The starting design was a helical minibinder of 78 residues, modelled with its first and third helices lying against a largely helical site on a transposase, or possibly one domain of it.

Target sequence: MGFILDIFTLALYIPFLQVDEEEISRNAVHLKKYSWFQALLNDQTFRELIIYNQDVRRVIGRFKTDKLHHKRYNIRCERKLLQALRRAM

Starting binder sequence: SPYATRDVAEEIRRALASPDADAEFEAFIERLRRSFEEAPERPSPEHQRRFEAAVREIYASLRPKQRRNNRRLERLLN

The predicted pose of the binder on its target:
């Protein structure tokens, strides 16, 4: 029964298809202060991925807003975002 | 059959993540149709139509929301 797909079961996956838009927006706005993030936004390919790509957007949404001003954590976020951008290209 | 329910959900997500989401989604629908034809245990034509309709309805419900959210983020980052 490899094709017996339950429409109800498919609908249960809908919440997991979505990303936390509020966290993404909040973190992106906070990250605008940092020159490394501004540099990413100035690259048209990276800018498009940040705005549209759900995998890249999910990474941004997972950043902890209250830790973004901590130097070591901020550098870790930059590395994680660059990794996500490279995977999405 | 190559498509379990989780894989269908993942293909919808992948299409939504693309700048050319509608084209990617239609390409996925075509792959889905071909997988029905190649399956050892082919579902009935009625079941195939119902399943495809459900997949399309889910995509149609998510796509406009994603466009709005993408435009909102673009404005915030300007």
């Amino acid at each position: 029964m490899g094709f017996i797909l339950d429409i109800f079961t498919l609908a249960l996956y809908i919440p997991f298809l979505q990303v936390d838009e509020e966290e993404i927006s909040r973190n992106a706005v906070h990250l605008k202060k940092y020159s490394w993030f501004q540099a990413l936004l100035n690259d048209q390919t990276f800018r498009e991925l940040i705005i549209y790509n759900q995998d890249v957007r999910r990474v941004i949404g997972r950043f902890k807003t209250d830790k973004l001003h901590h130097k070591r954590y901020n550098i870790r976020c930059e590395r994680k975002l660059l990794q996500a951008l490279r995977r999405a290209m | 059959s190559p498509y379990a329910t989780r894989d269908v959900a993942e293909e919808i997500r992948r299409a939504l993540a693309s700048p050319d989401a509608d084209a990617e989604f239609e390409a996925f629908i075509e792959r889905l149709r071909r997988s029905f034809e190649e399956a050892p245990e082919r579902p009935s034509p009625e079941h195939q139509r119902r399943f495809e309709a459900a997949v399309r309805e889910i995509y149609a419900s998510l796509r406009p929301k994603q466009r709005r959210n993408n435009r909102r983020l673009e404005r915030l980052l300007n």

However plausible, all the structures and binding effects described here were computed, not measured. The binder's first helix rested on target L10, Y13 and L17. Its third helix ran from target L5 and I7, past E21, to a patch around A28, K32 and L41.

Round 1 changed L to N at position 62 and N to Q at position 78. The model estimated that the pair boosted binding. Binder L62 had leaned on target L17 and Q18, whereas N62 found no lasting partner. Binder Q78 kept a backbone hydrogen bond to target K32 but lost the bond to R47. Elsewhere, binder E10 and R14 gained salt bridges to target R58 and D55, which may have outweighed the losses. Both changes were carried forward, making this the parent sequence.

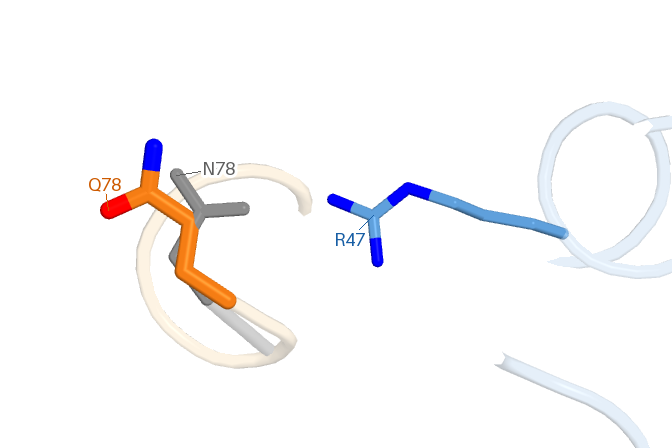
N to Q at position 78 is shown beside target R47, with the old side chain gray, the new one orange and the target blue. The close-ups each come from a single predicted structure, whose polar contacts are dashed; a bond that most other predictions lack is treated as absent in the text.

Round 2 changed F to M at position 51 and L to E at position 73. The prediction placed this variant far below the parent sequence. Binder F51 had covered target L5, D6 and L10, and binder L73 had sat against target I24 and I51. The variant could not be positioned reliably, though putting a carboxylate between isoleucines was a plausible cause.

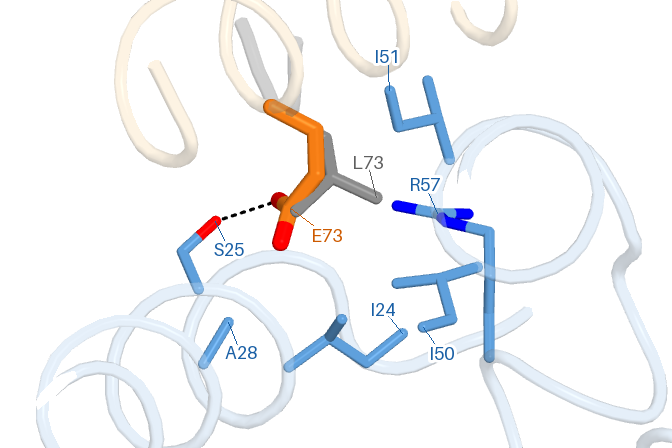
L to E at position 73 is shown with target I24, A28 and I51.

Round 3 changed H to F at position 47 and N to Q at position 70. Against the target, this form was predicted to perform far worse than the parent sequence. Binder H47 had hydrogen-bonded to the backbone of target L5; phenylalanine, whose ring cannot make that bond, held no stable contact. Binder Q70 still lay against target Y52, so suspicion fell on position 47, although neither change was tested alone.

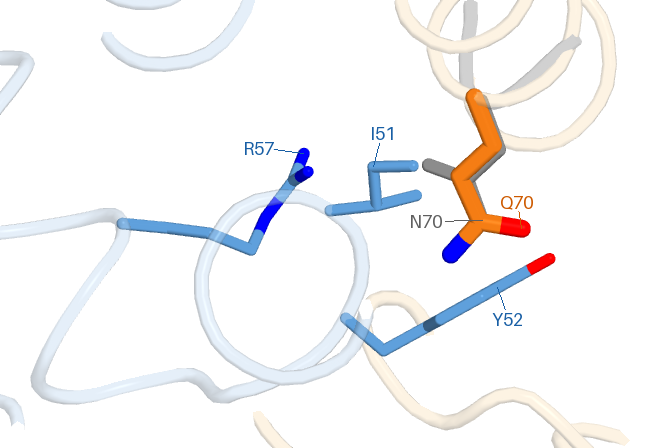
N to Q at position 70 is shown with target I51, Y52 and R57.

Following I to V at position 12 and R to M at position 50 in round 4, the binder was expected to bind about as strongly as before. Binder I12 had only grazed target L10, and the shorter valine lost that touch. Position 50 brushed target I7 with either side chain. Apparently little was at stake, and neither change was kept.

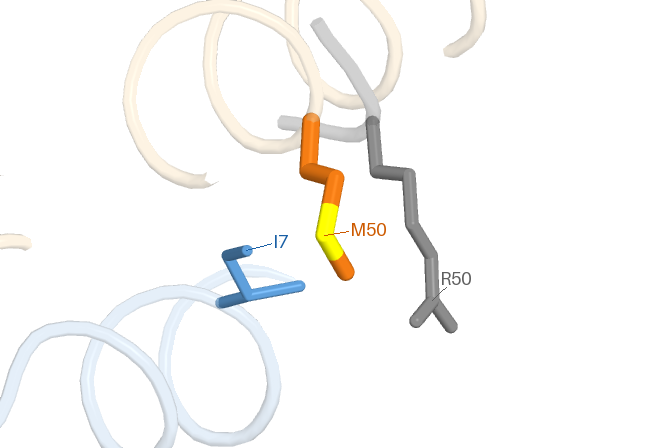
R to M at position 50 is shown beside target I7.

Round 5 changed H to Y at position 47 and Q back to N at position 78. In a word, the prediction was worse. Binder Y47 exchanged histidine's bond to the target L5 backbone for contact with F3 and a hydrogen bond to D6. Binder N78 recovered its bond to target R47, but that did not rescue the pair.

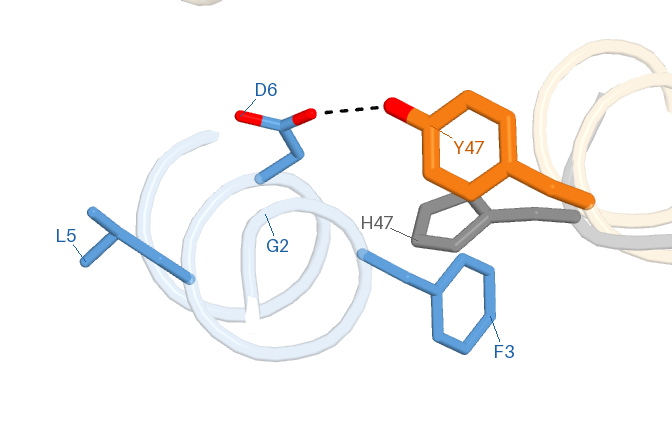
H to Y at position 47 is shown with target G2, F3, L5 and D6.

Round 6 made H to Y at position 47 alone. Compared with the parent sequence, it was predicted to reduce affinity. The tyrosine again left target L5 for F3 and D6, and binder F51 lost contact with target L10. Tyrosine was thus enough to cause a loss in this background, perhaps because its larger ring unsettled the neighbouring packing as well as the backbone bond.

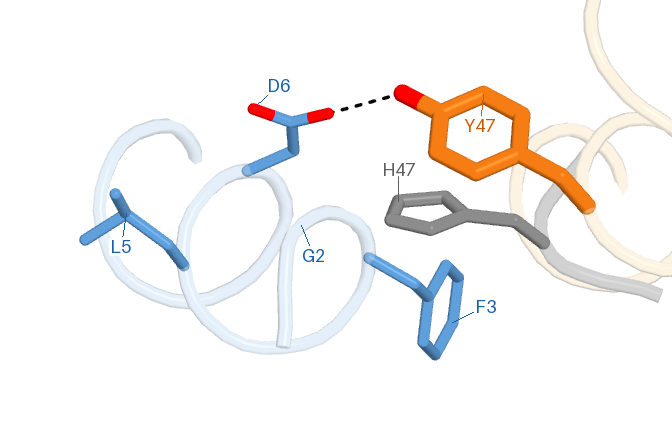
Target G2, F3, L5 and D6 are drawn around H to Y at binder position 47.

Round 7 changed S to I at position 1, A to Y at position 17 and H to L at position 47. The model estimated that binding was essentially unchanged. Position 1 stayed free of the target. Binder A17 had touched target Q54, and tyrosine added contact with R57 and a hydrogen bond to E21. Binder L47 met target F3 but forfeited the L5 bond. A gain may have cancelled a loss, and the parent sequence stood.

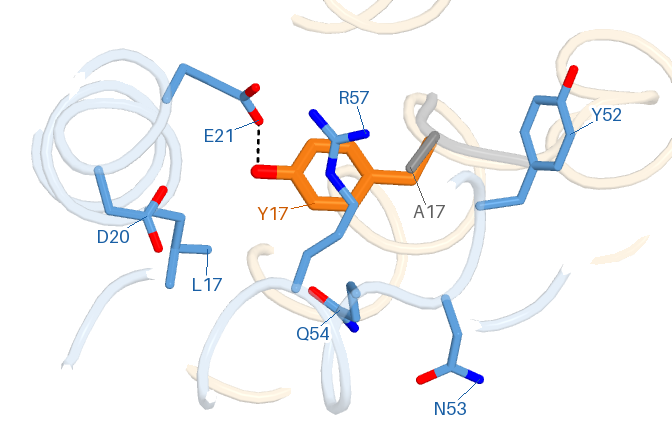
A to Y at position 17 is shown with target E21, Q54 and R57.

Round 8 changed I to Y at position 12, which the calculation placed level with the parent sequence. Where isoleucine had skimmed target L10, the ring settled on I14. However, binder F51 and I58 came away from target L10, and binder R6 from target Y13. The extra bulk seemed only to redistribute the packing, and it was not retained.

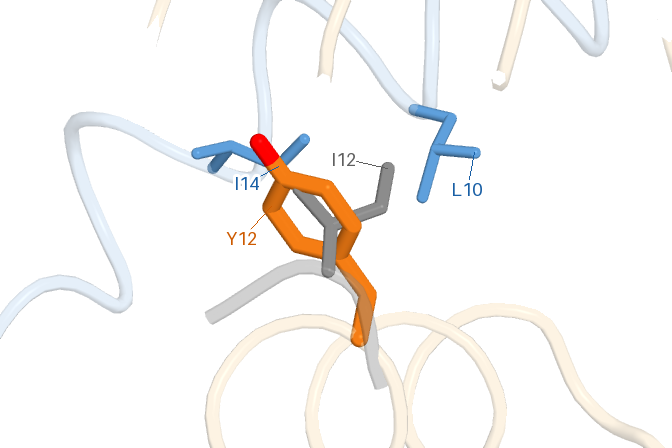
I to Y at position 12 is shown with target L10 and I14.

Round 9 changed H to P at position 47, Q to T at position 66 and L to Y at position 76. In the model, this form performed far worse than the parent sequence. Binder H47 and Q66 had hydrogen-bonded to target L5 and E21, while binder L76 lay over target S25 and V29. No dependable arrangement emerged for the variant. Proline may have disrupted the third helix, but its effect could not be separated from the others.

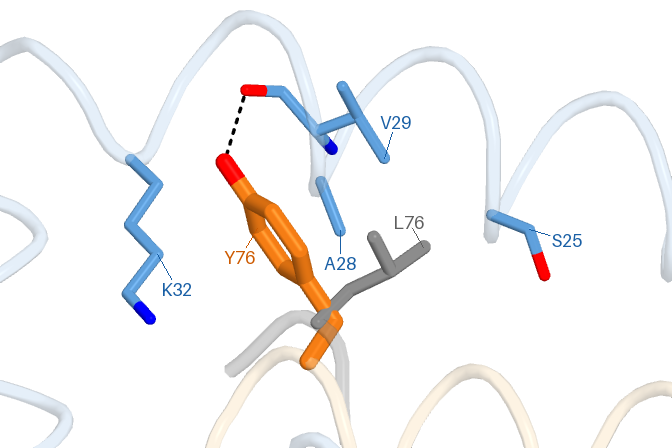
L to Y at position 76 is shown with target S25, A28, V29 and K32.

Round 10 changed A to G at position 54, L to Q at position 77 and Q to M at position 78. Afterwards, the binder was expected to bind far more weakly, and its placement was uncertain. Binder A54 had touched target I7, and binder L77 had nestled among target A28, K32 and L41. Glycine tends to loosen helices and glutamine poorly replaces a buried leucine, so either could have contributed.

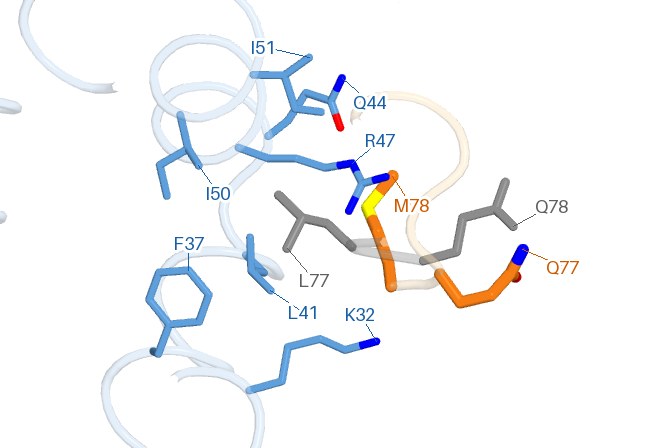
L to Q at position 77 and Q to M at position 78 are laid onto the parent sequence's pose, near target K32, L41 and R47.

Round 11 changed E to I at position 74, and the predicted effect was, in a word, neutral. Both side chains rested on target I51, suggesting that the carbon stem of glutamate already supplied the useful contact. The glutamate stayed.

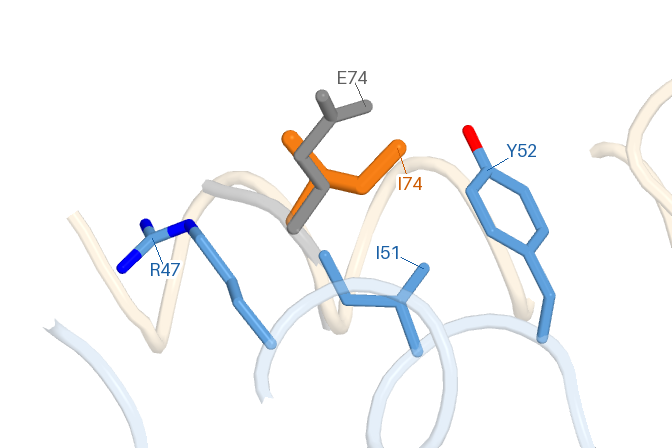
E to I at position 74 is shown with target R47, I51 and Y52.

In round 12, R to A at position 13 was predicted to preserve the affinity of the parent sequence. Binder R13 had lain on target L17, close to the like charge of target R58. Alanine removed that repulsion but scarcely reached target Q54. Binder E10 traded its salt bridge with target R58 for contact with L17, and binder I12 met target I14. These effects seemed to balance, and the change was not adopted.

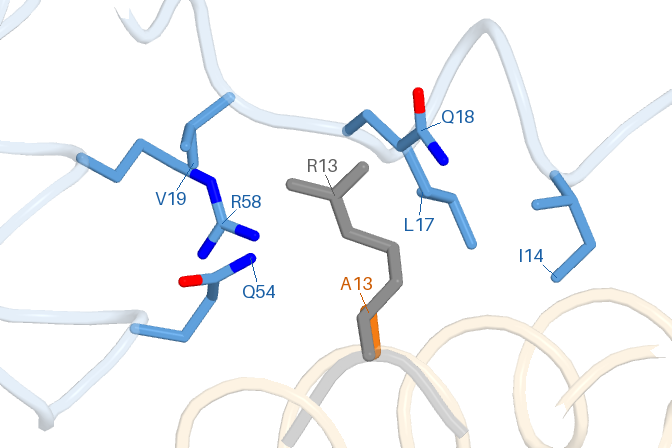
R to A at position 13 is shown with target L17, Q54 and R58.

Round 13 changed L to M at position 73, and the model estimated that this greatly diminished binding. Methionine kept leucine's contacts with target I24 and I51 and extended to A28 and R57. Meanwhile, binder L77 lost target A28, and binder Q66 lost its bond to target E21. The longer, flexible chain may have fitted less snugly, but the contacts did not explain so large a drop.

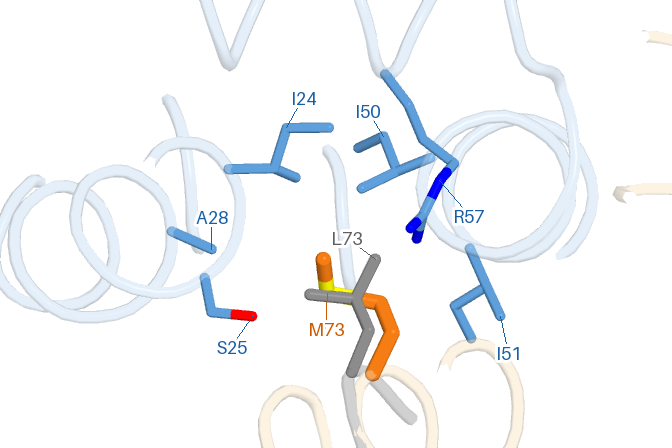
L to M at position 73 is shown with target I24, A28, I51 and R57.

Round 14 changed L to V at position 77. The prediction put it below the parent sequence. Valine retained target L41 and picked up I51, but lost A28, K32 and a backbone hydrogen bond to R47. It was probably too short to span the patch that leucine covered.

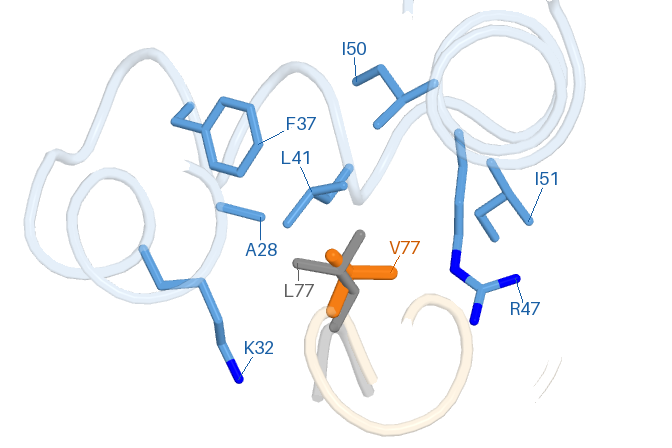
L to V at position 77 is shown with target A28, K32, L41 and I51.

Round 15 changed L to R at position 76. Against the target, this form was computed to perform on a par with the parent sequence. Arginine kept the contact with target V29 and the backbone bond to K32, and it hydrogen-bonded to S25, which leucine had simply touched. Its long stem apparently stood in for leucine, but the change was not kept.

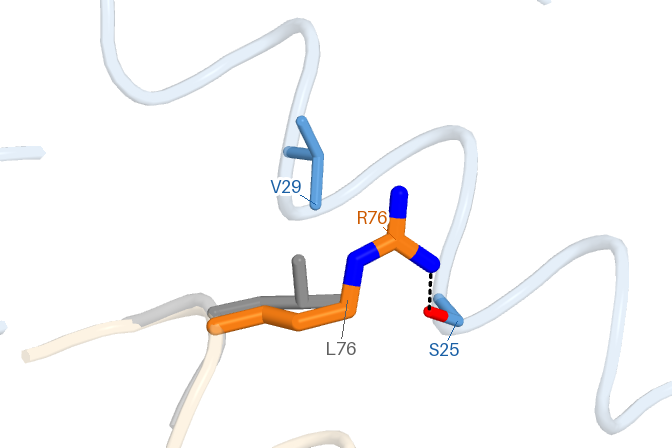
L to R at position 76 is shown with target S25 and V29.

Following R to V at position 13 in round 16, the binder was predicted to bind far more strongly, and this variant became the parent sequence. Valine gave up arginine's contact with target L17, removed the charge near R58 and sat against Q54. As with alanine, binder E10 and I12 met target L17 and I14, while the salt bridges from binder E10 and R14 both disappeared this time. Since alanine had removed the same charge without benefit, the gain probably depended on valine's added nonpolar bulk.

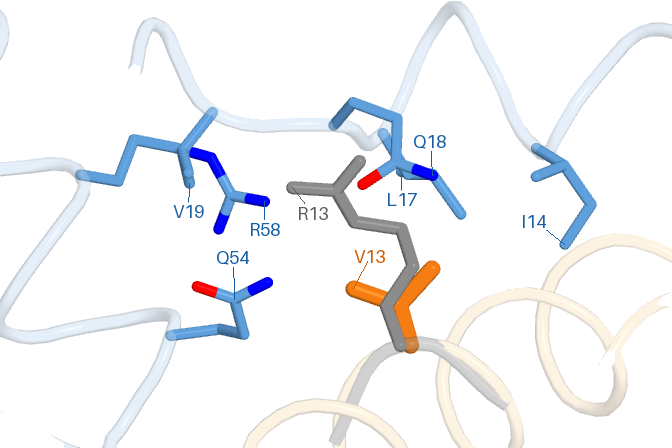
R to V at position 13 is shown with target L17, Q54 and R58.

Round 17 changed V to L at position 13, H to Y at position 47 and F to M at position 51. Compared with the parent sequence, the set was predicted to enhance affinity, and it was kept. Position 13 shifted from target Q54 to I14, L17 and Q18, a more hydrophobic surface suited to leucine. Binder M51 touched only target D6, where phenylalanine had also reached F3, I7 and L10. Binder Y47 lay across target G2, F3 and D6 and hydrogen-bonded to D6. In this parent sequence, binder H47 had touched target F3 and already lacked the L5 bond, so tyrosine may have cost less than before. No single change could be given the credit.

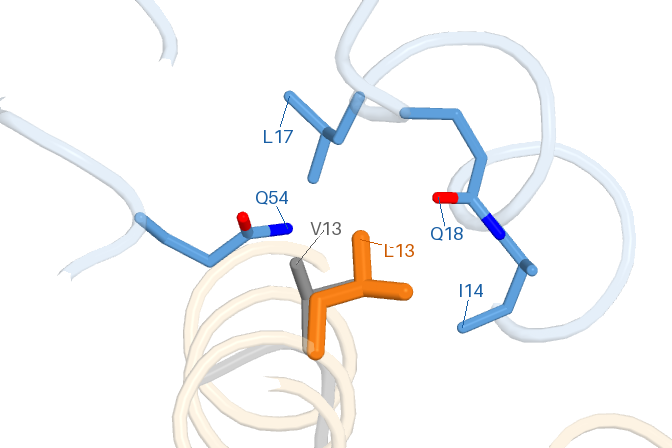
V to L at position 13 is shown with target I14, L17, Q18 and Q54.

The round 17 design was the best overall, predicted to bind far better than the start through a confidently modelled interface. It differed from the start at binder L13, Y47, M51, N62 and Q78.

Final binder sequence: SPYATRDVAEEILRALASPDADAEFEAFIERLRRSFEEAPERPSPEYQRRMEAAVREIYASNRPKQRRNNRRLERLLQ

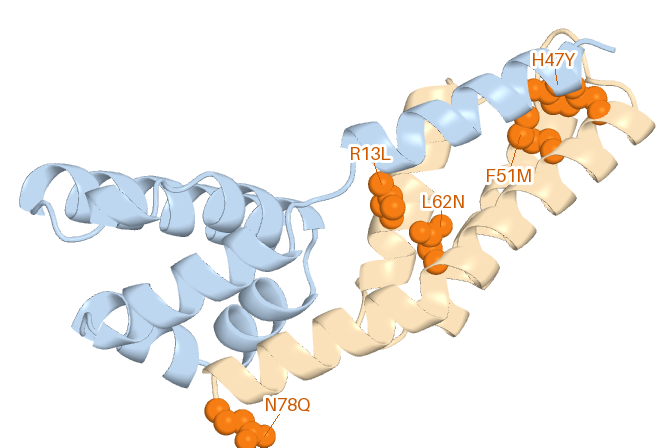
The whole final complex is shown with the target pale blue, the binder pale orange and the side chains that differ from the start as orange spheres.

The predictions favored a binder that covered two hydrophobic regions of this target. Along target L10, Y13, I14 and L17, binder T5, V8, A9, I12, L13 and I58 supplied much of the packing. Position 13 did best with a branched nonpolar side chain, valine or leucine, in preference to arginine or alanine. In the other region, the predictions favored leucine at binder position 73, against target I24 and I51, and at position 77, against target A28, K32 and L41. Even methionine at the former or valine at the latter was disfavored.

Binder positions 12, 50, 74 and 76 each tolerated a quite different side chain. Position 47 depended on its surroundings: histidine was preferred to tyrosine while it bonded to the target backbone, and tyrosine appeared in an improved design only alongside binder L13 and M51. The predictions also argued against polar residues at positions 73 and 77, and against proline or glycine within the third helix, although those warnings came only from combined changes.